Nanobody design against an archaeal VapC family toxin

The target was a type II toxin-antitoxin system VapC family toxin from a Thermoproteota archaeon.

Target sequence: MAGAEVLDTNLLIEGRRGLTTIFNVIEYPPALKGSRILFPRKEDLMRALSISVRLRAVGKPVPAVDMVIAAMRLNRDIGLVTKNRHFLAIKEVEPDLRLELVEEG

Starting nanobody, numbered sequentially along the chain: QVQLQESGGGLVQAGGSLRLSCAASAAIFRTYTMGWYRQAPGKERAAAAAAGPRGGTYAADSVKGRFTISRDNAKNTVYLQMNSLKPEDTAVYYCAALSPYYPEENYWGQGTQVTVSS

Backbone model:
Amino acid sequence: MAGAEVLDTNLLIEGRRGLTTIFNVIEYPPALKGSRILFPRKEDLMRALSISVRLRAVGKPVPAVDMVIAAMRLNRDIGLVTKNRHFLAIKEVEPDLRLELVEEG
Amino acid sequence: QVQLQESGGGLVQAGGSLRLSCAASAAIFRTYTMGWYRQAPGKERAAAAAAGPRGGTYAADSVKGRFTISRDNAKNTVYLQMNSLKPEDTAVYYCAALSPYYPEENYWGQGTQVTVSS
């Protein structure tokens, strides 16, 4: 899926449908109809666990959901645009994460 | 573990350069994130630079423009070229091979001392 993008919740609210994650549908359930939904696989959860171990070794733990989201994108080579600064810590131990951090506000 | 072979540390004057090397087995090198993590006296271990198997890189803000990480896939070796060294770069530098899927298979070298005198 090179170049594929996952629709965020704001795009789902605007009525767009396509590829999204279970987390986005949990935030906006009407998108359940008409979306292709990515679910975490065992390999995503195992990578998230490895990310957690690595972050604890450098004193920078982050919430579990953020690590699962990062793992899902890493395993599928999908980039991430976000305001969530926890992903900066994740990139320290997962430099292949293609991350664009946008400012709040 | 005997799977990571570090070299290249030492004593250098400020403004100088050092090159750290870390060799790994082919199986580890091909799939693991390779990186250099450092711990200065009284501080937490922190990433200096890291390189993923797909070519992504990370460098701490404090070393950007001065340190360059590179991977030589033919030799299964990661290098850290450290230029314009400063006294605050003084630390033990650990090579790490970090498994994407097996949390018990994160390997750390023994550490090599880098000392930058003013």

All structures and binding effects here were predicted by computer, not measured.

In round 1, the binder mutations G52H and P103Q were predicted to weaken binding greatly. G52 in CDR2 had grazed the target's P95 and D96, while P103 in CDR3 had rested on its helical L49, S50 and V53. The variant could not be placed reliably, so the starting design remained the incumbent.

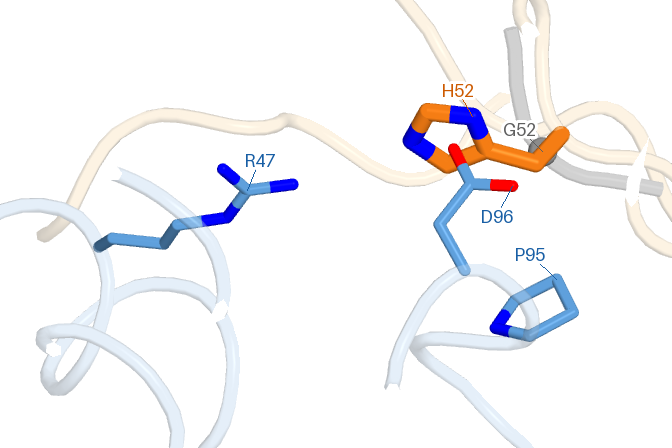
G52H laid onto the earlier pose near target R47, P95 and D96, with the old side chain gray, the new one orange and target residues blue. In every panel, a dashed line is a polar contact in that particular model; some don't hold up in repeat predictions, and the text doesn't count them.

Round 2 paired R54D with G56Y in CDR2, and predicted binding weakened sharply. The binder's R54 had formed a salt bridge with target D77 and hydrogen bonded to L74 and D96; G56's backbone had also bonded to D96. No dependable pose emerged, though aspartate would plausibly be repelled by this acidic patch.

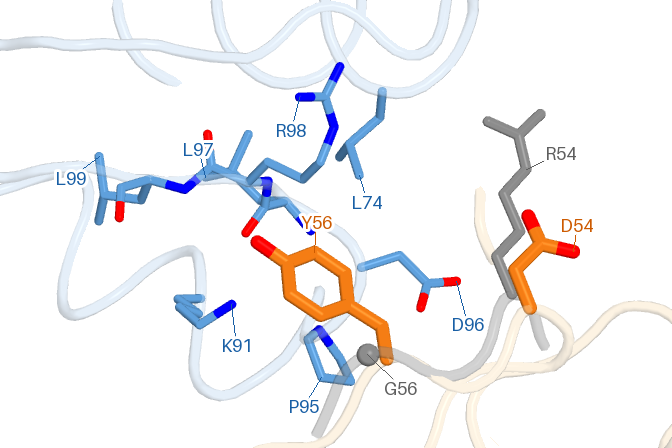
R54D and G56Y laid onto the earlier pose near target L74, P95, D96 and R98.

G52N and Y102L, in round 3, were predicted to weaken binding severely and left the pose uncertain. The binder's Y102 had made no consistent contact, so suspicion fell on G52, where a side chain might crowd the target's P95 loop.

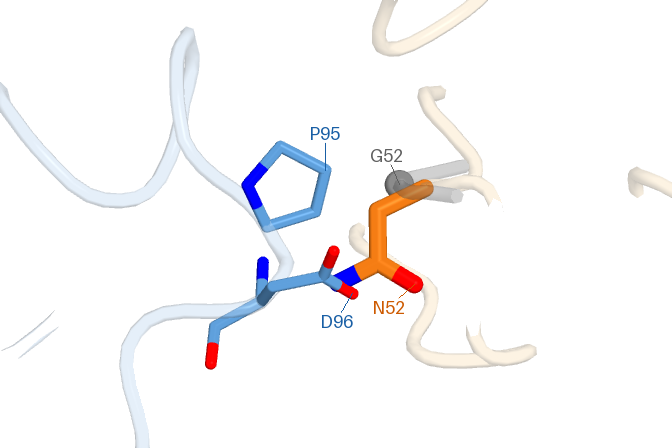
G52N laid onto the earlier pose beside target P95 and D96.

Round 4 combined A51F and R54W, which were expected to weaken binding greatly. A51 had only brushed target P95, and tryptophan could not reproduce the binder arginine's salt bridge to D77. Without a reliable pose, the roles of bulk and lost charge were unclear.

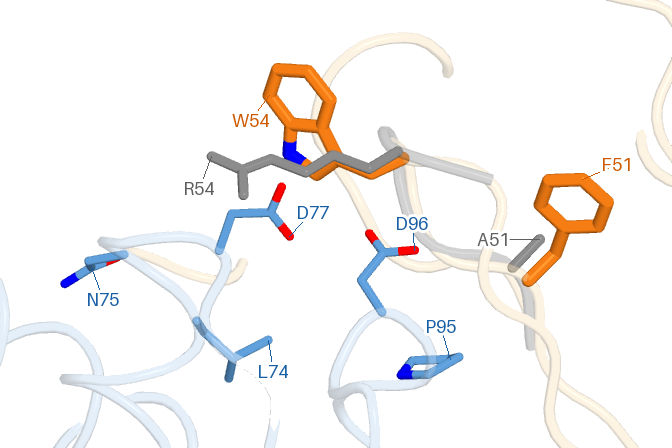
R54W and A51F near target L74, D77, P95 and D96.

With Y58R and Y101G in round 5, predicted binding weakened. Y101 in CDR3 had lain against target E43, R47 and N75, hydrogen bonding to N75, whereas glycine only skimmed M46 and S50. The new CDR2 arginine kept contact with target E92 and added K91. Gains by binder S99 and Y102 apparently did not compensate.

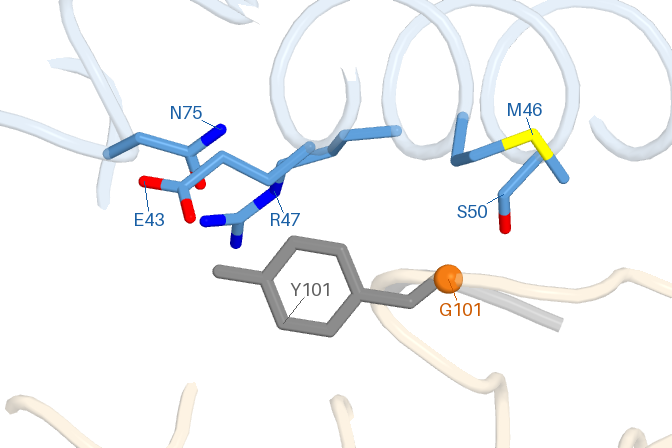
Y101G among target E43, M46, R47, S50 and N75.

Round 6 brought A51V and G55H, which were predicted to leave binding essentially unchanged. Valine grazed target P95 as alanine had, and histidine kept the backbone hydrogen bond to D96, which needs no particular side chain. The incumbent stayed.

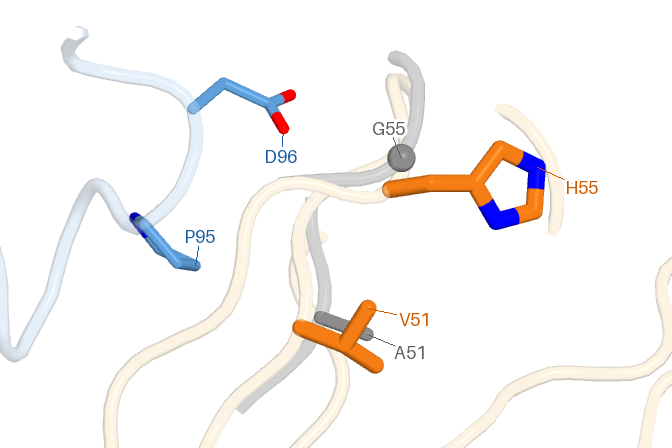
G55H and A51V beside target P95 and D96.

In round 7, R54K and Y58N were predicted to strengthen binding, and both were carried forward. Lysine kept the contacts with target D96 but gave up those with L74 and D77, while asparagine lay against K91 as well as E92. The backbones of binder L98 and S99 gained hydrogen bonds to the target's R54, suggesting that CDR3 had settled better on the helix.

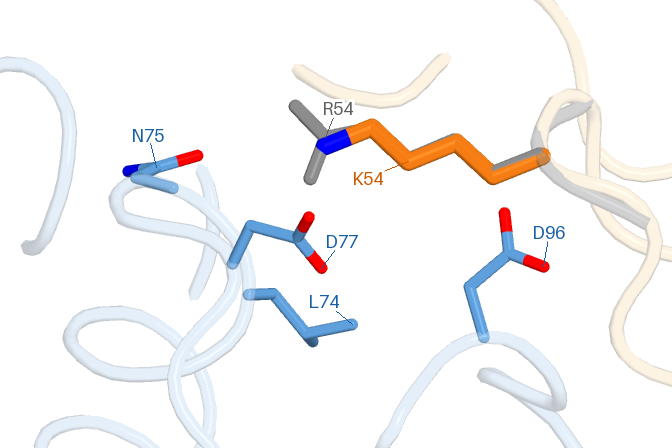
R54K near target L74, N75, D77 and D96.

K54R and G55T followed in round 8 and were predicted to weaken binding markedly, with no trustworthy pose. Both binder positions had bonded to target D96 through their backbones. Since arginine had been tolerated earlier, the beta-branched threonine was the likelier problem, perhaps straining the CDR2 turn.

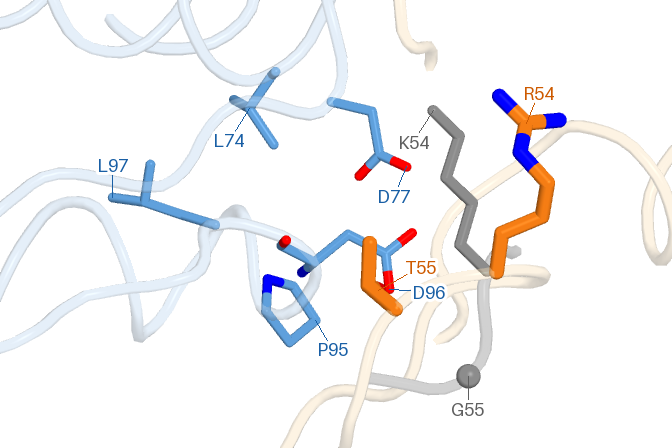
K54R and G55T laid onto the earlier pose near target L74, D77 and D96.

Round 9 tested K54I with N58R, and predicted binding weakened steeply. Isoleucine still contacted target D96 and arginine still met K91 and E92, but binder L98 and S99 lost their hydrogen bonds to target R54. Removing a positive charge near D96 and adding one near K91 could both have contributed.

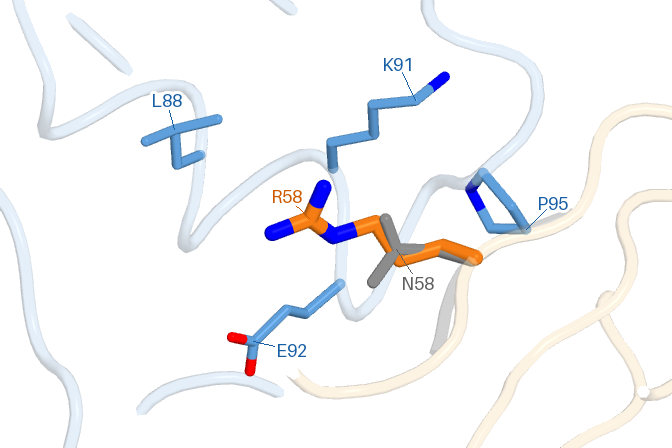
N58R beside target L88, K91, E92 and P95.

The round 10 mutations, T57F and L98Y, were predicted to weaken binding. Phenylalanine, like threonine, hardly reached target K91 and P95. Tyrosine still leaned on target R54, but the backbone bonds from binder positions 98 and 99 disappeared, as though the ring held CDR3 away.

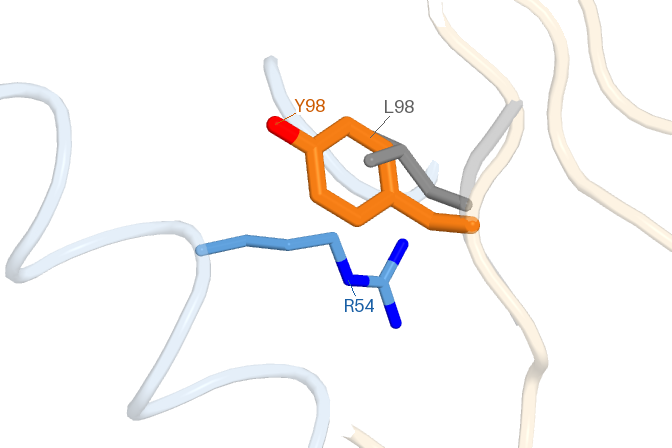
L98Y against target R54.

For N58H and P100E in round 11, the prediction was much weaker binding. The binder's N58 had sat against target K91 and E92, and P100 had lightly met M46, R47, S50 and R54. The pose was unreliable, and the old contacts offered no clear explanation.

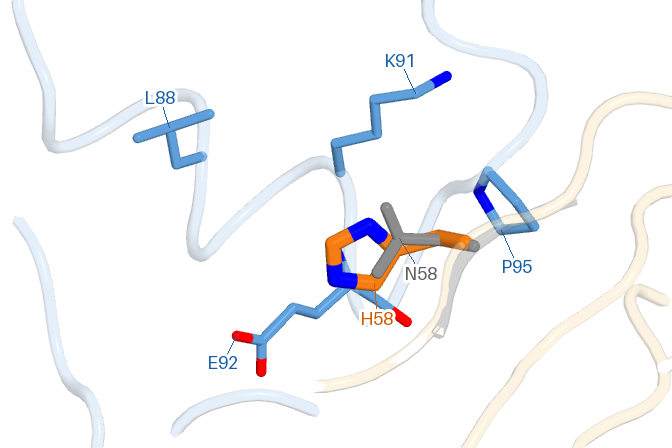
N58H laid onto the earlier pose near target K91, E92 and P95.

Round 12 introduced G56R and T57I, which were predicted to strengthen binding and joined the incumbent. Arginine kept glycine's backbone bond to target D96, added a bond to that residue's backbone and formed a salt bridge with D77, despite lying against the like-charged R98. Binder K54 also reached D77, while G55 lost its bond to D96. Isoleucine remained peripheral, so charge pairing was the likelier source of the gain.

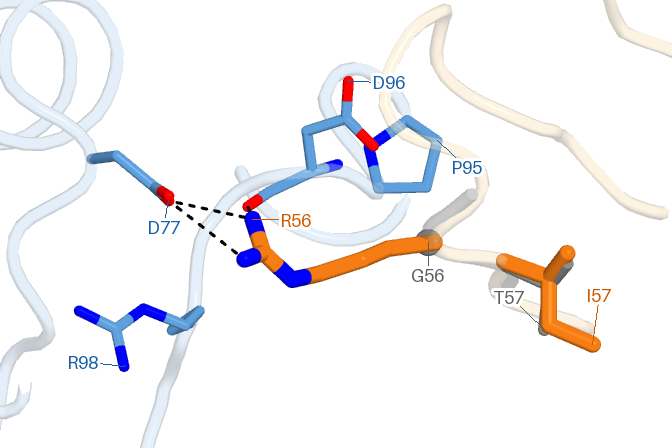
G56R and T57I near target D77, P95, D96 and R98.

In round 13, T33K, L98I and Y101N together were predicted to weaken binding drastically. T33 in CDR1 had contacted target P95 and hydrogen bonded to R54, which binder L98 also held, while Y101 had covered E43, M46, R47 and N75. No credible pose remained, though lysine near the target's arginine might be repelled.

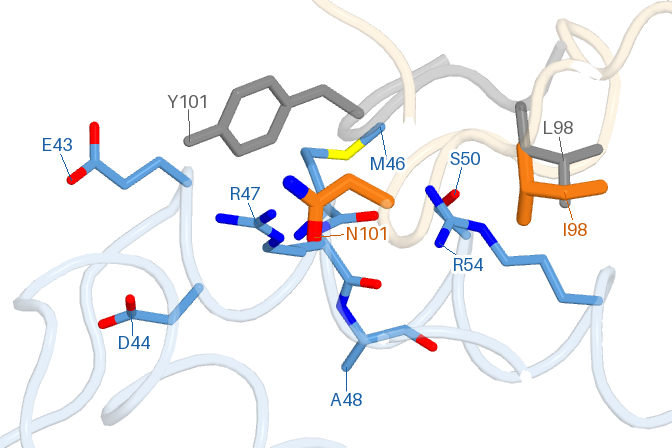
Y101N and L98I laid onto the earlier pose near target E43, M46, R47 and R54.

A50P and Y101Q, in round 14, were expected to weaken binding greatly and gave no settled pose. The binder's A50 had rested on target P95. Proline could have distorted its strand, and glutamine lacked the broad ring that Y101 had laid against the helix.

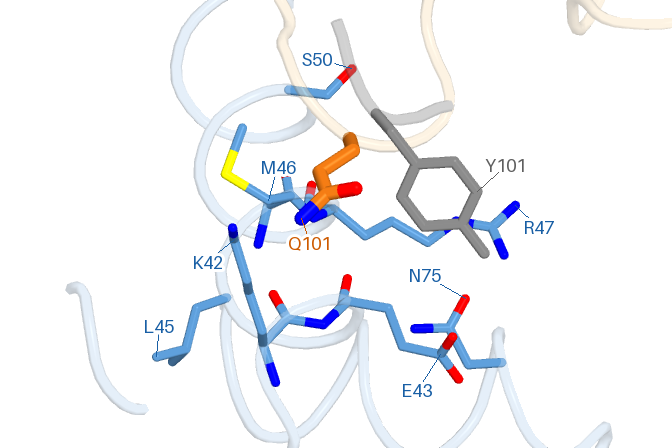
Y101Q laid onto the earlier pose near target E43, M46, R47 and N75.

Round 15 made G52K and P103I, and predicted binding weakened heavily, leaving the pose undetermined. Isoleucine could in principle suit target L49 and V53 but lacked proline's rigidity. Every replacement of binder G52 had now lost the pose, hinting at a need for glycine, although none was tested alone.

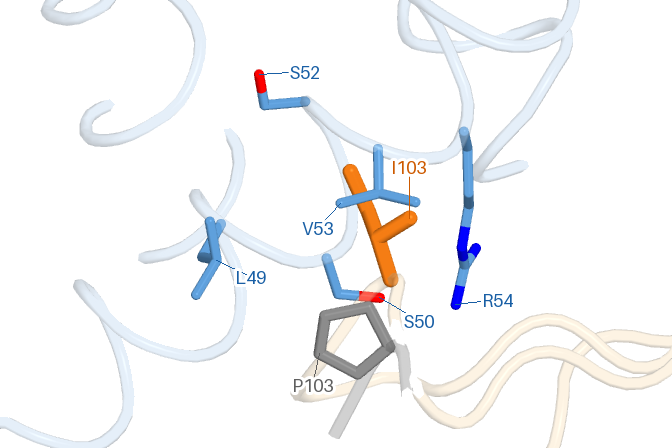
P103I laid onto the earlier pose beside target L49, S50 and V53.

With G55E and L98Y, round 16 was predicted to weaken binding substantially. Tyrosine again touched target R54 without the backbone bond, and binder T33 and S99 lost their bonds to it too. Glutamate barely reached target D96, but its like charge may have added to the penalty.

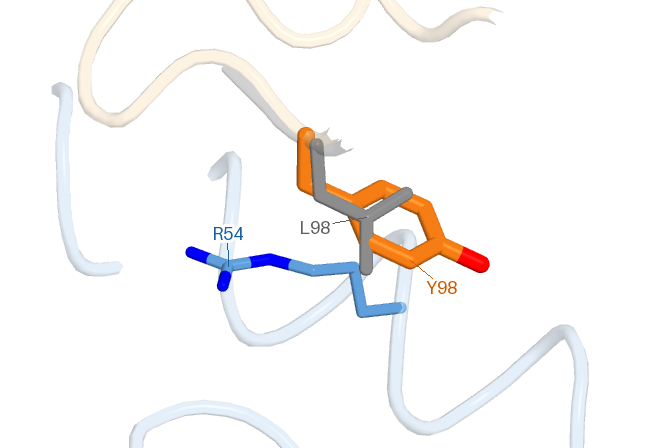
L98Y next to target R54.

Round 17 combined N58S, S99H and P100T, which were predicted to strengthen binding and were all kept. Serine hydrogen bonded to the backbones of target K91 and E92 and contacted P95. Histidine retained the backbone bonds to target S50 and R54. Threonine, which unlike proline has a backbone NH, bonded to S50 through its main chain and lay against R47. Binder R45 and Y102 gained contacts with target A57 and M46 respectively, while Y101 lost its packing against N75 but kept the hydrogen bond. No single mutation could be credited.

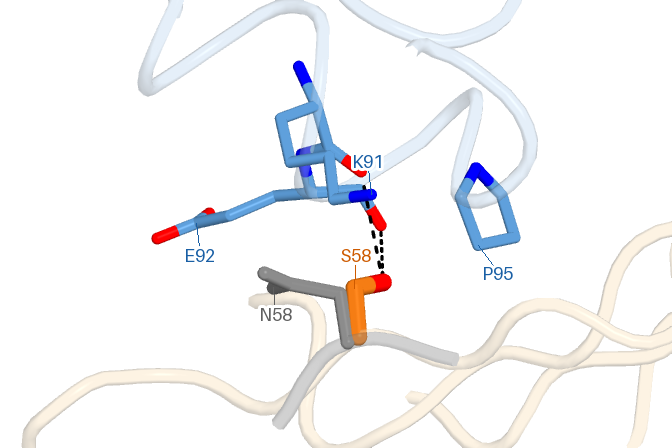
N58S beside target K91, E92 and P95.

The best design carried R54K, G56R, T57I, Y58S, S99H and P100T. It was predicted to bind far more strongly than the start, with a confidently modelled interface.

Final sequence: QVQLQESGGGLVQAGGSLRLSCAASAAIFRTYTMGWYRQAPGKERAAAAAAGPKGRISAADSVKGRFTISRDNAKNTVYLQMNSLKPEDTAVYYCAALHTYYPEENYWGQGTQVTVSS

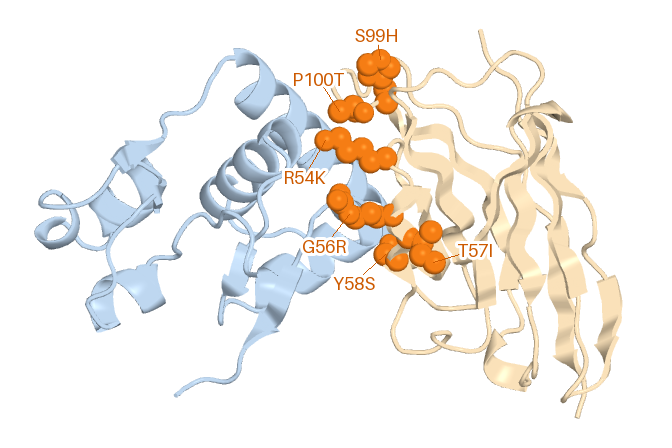
The final complex, with the target pale blue, the binder pale orange and side chains that differ from the start as orange spheres.

Overall, the predictions favored a binder that held both the target's acidic patch and its helix from E43 to R54. In CDR2, they favored positive side chains at 54 and 56 facing target D77 and D96, and a small polar residue at 58 reaching the backbone of K91 and E92. Compact T33 and A50 covered target P95, while framework Y37 and R45 met target V58 and A57. In CDR3, they favored L98, backbone hydrogen bonds from positions 98 to 100 to target S50 and R54, the Y101 ring against E43, M46 and R47, and P103 against S50 and V53.

The predictions disfavored replacing binder G52, L98, Y101 or P103, removing the positive charge at 54, and placing threonine or glutamate at 55 or arginine at 58. Because mutations always came in groups, these single-position preferences remained inferences.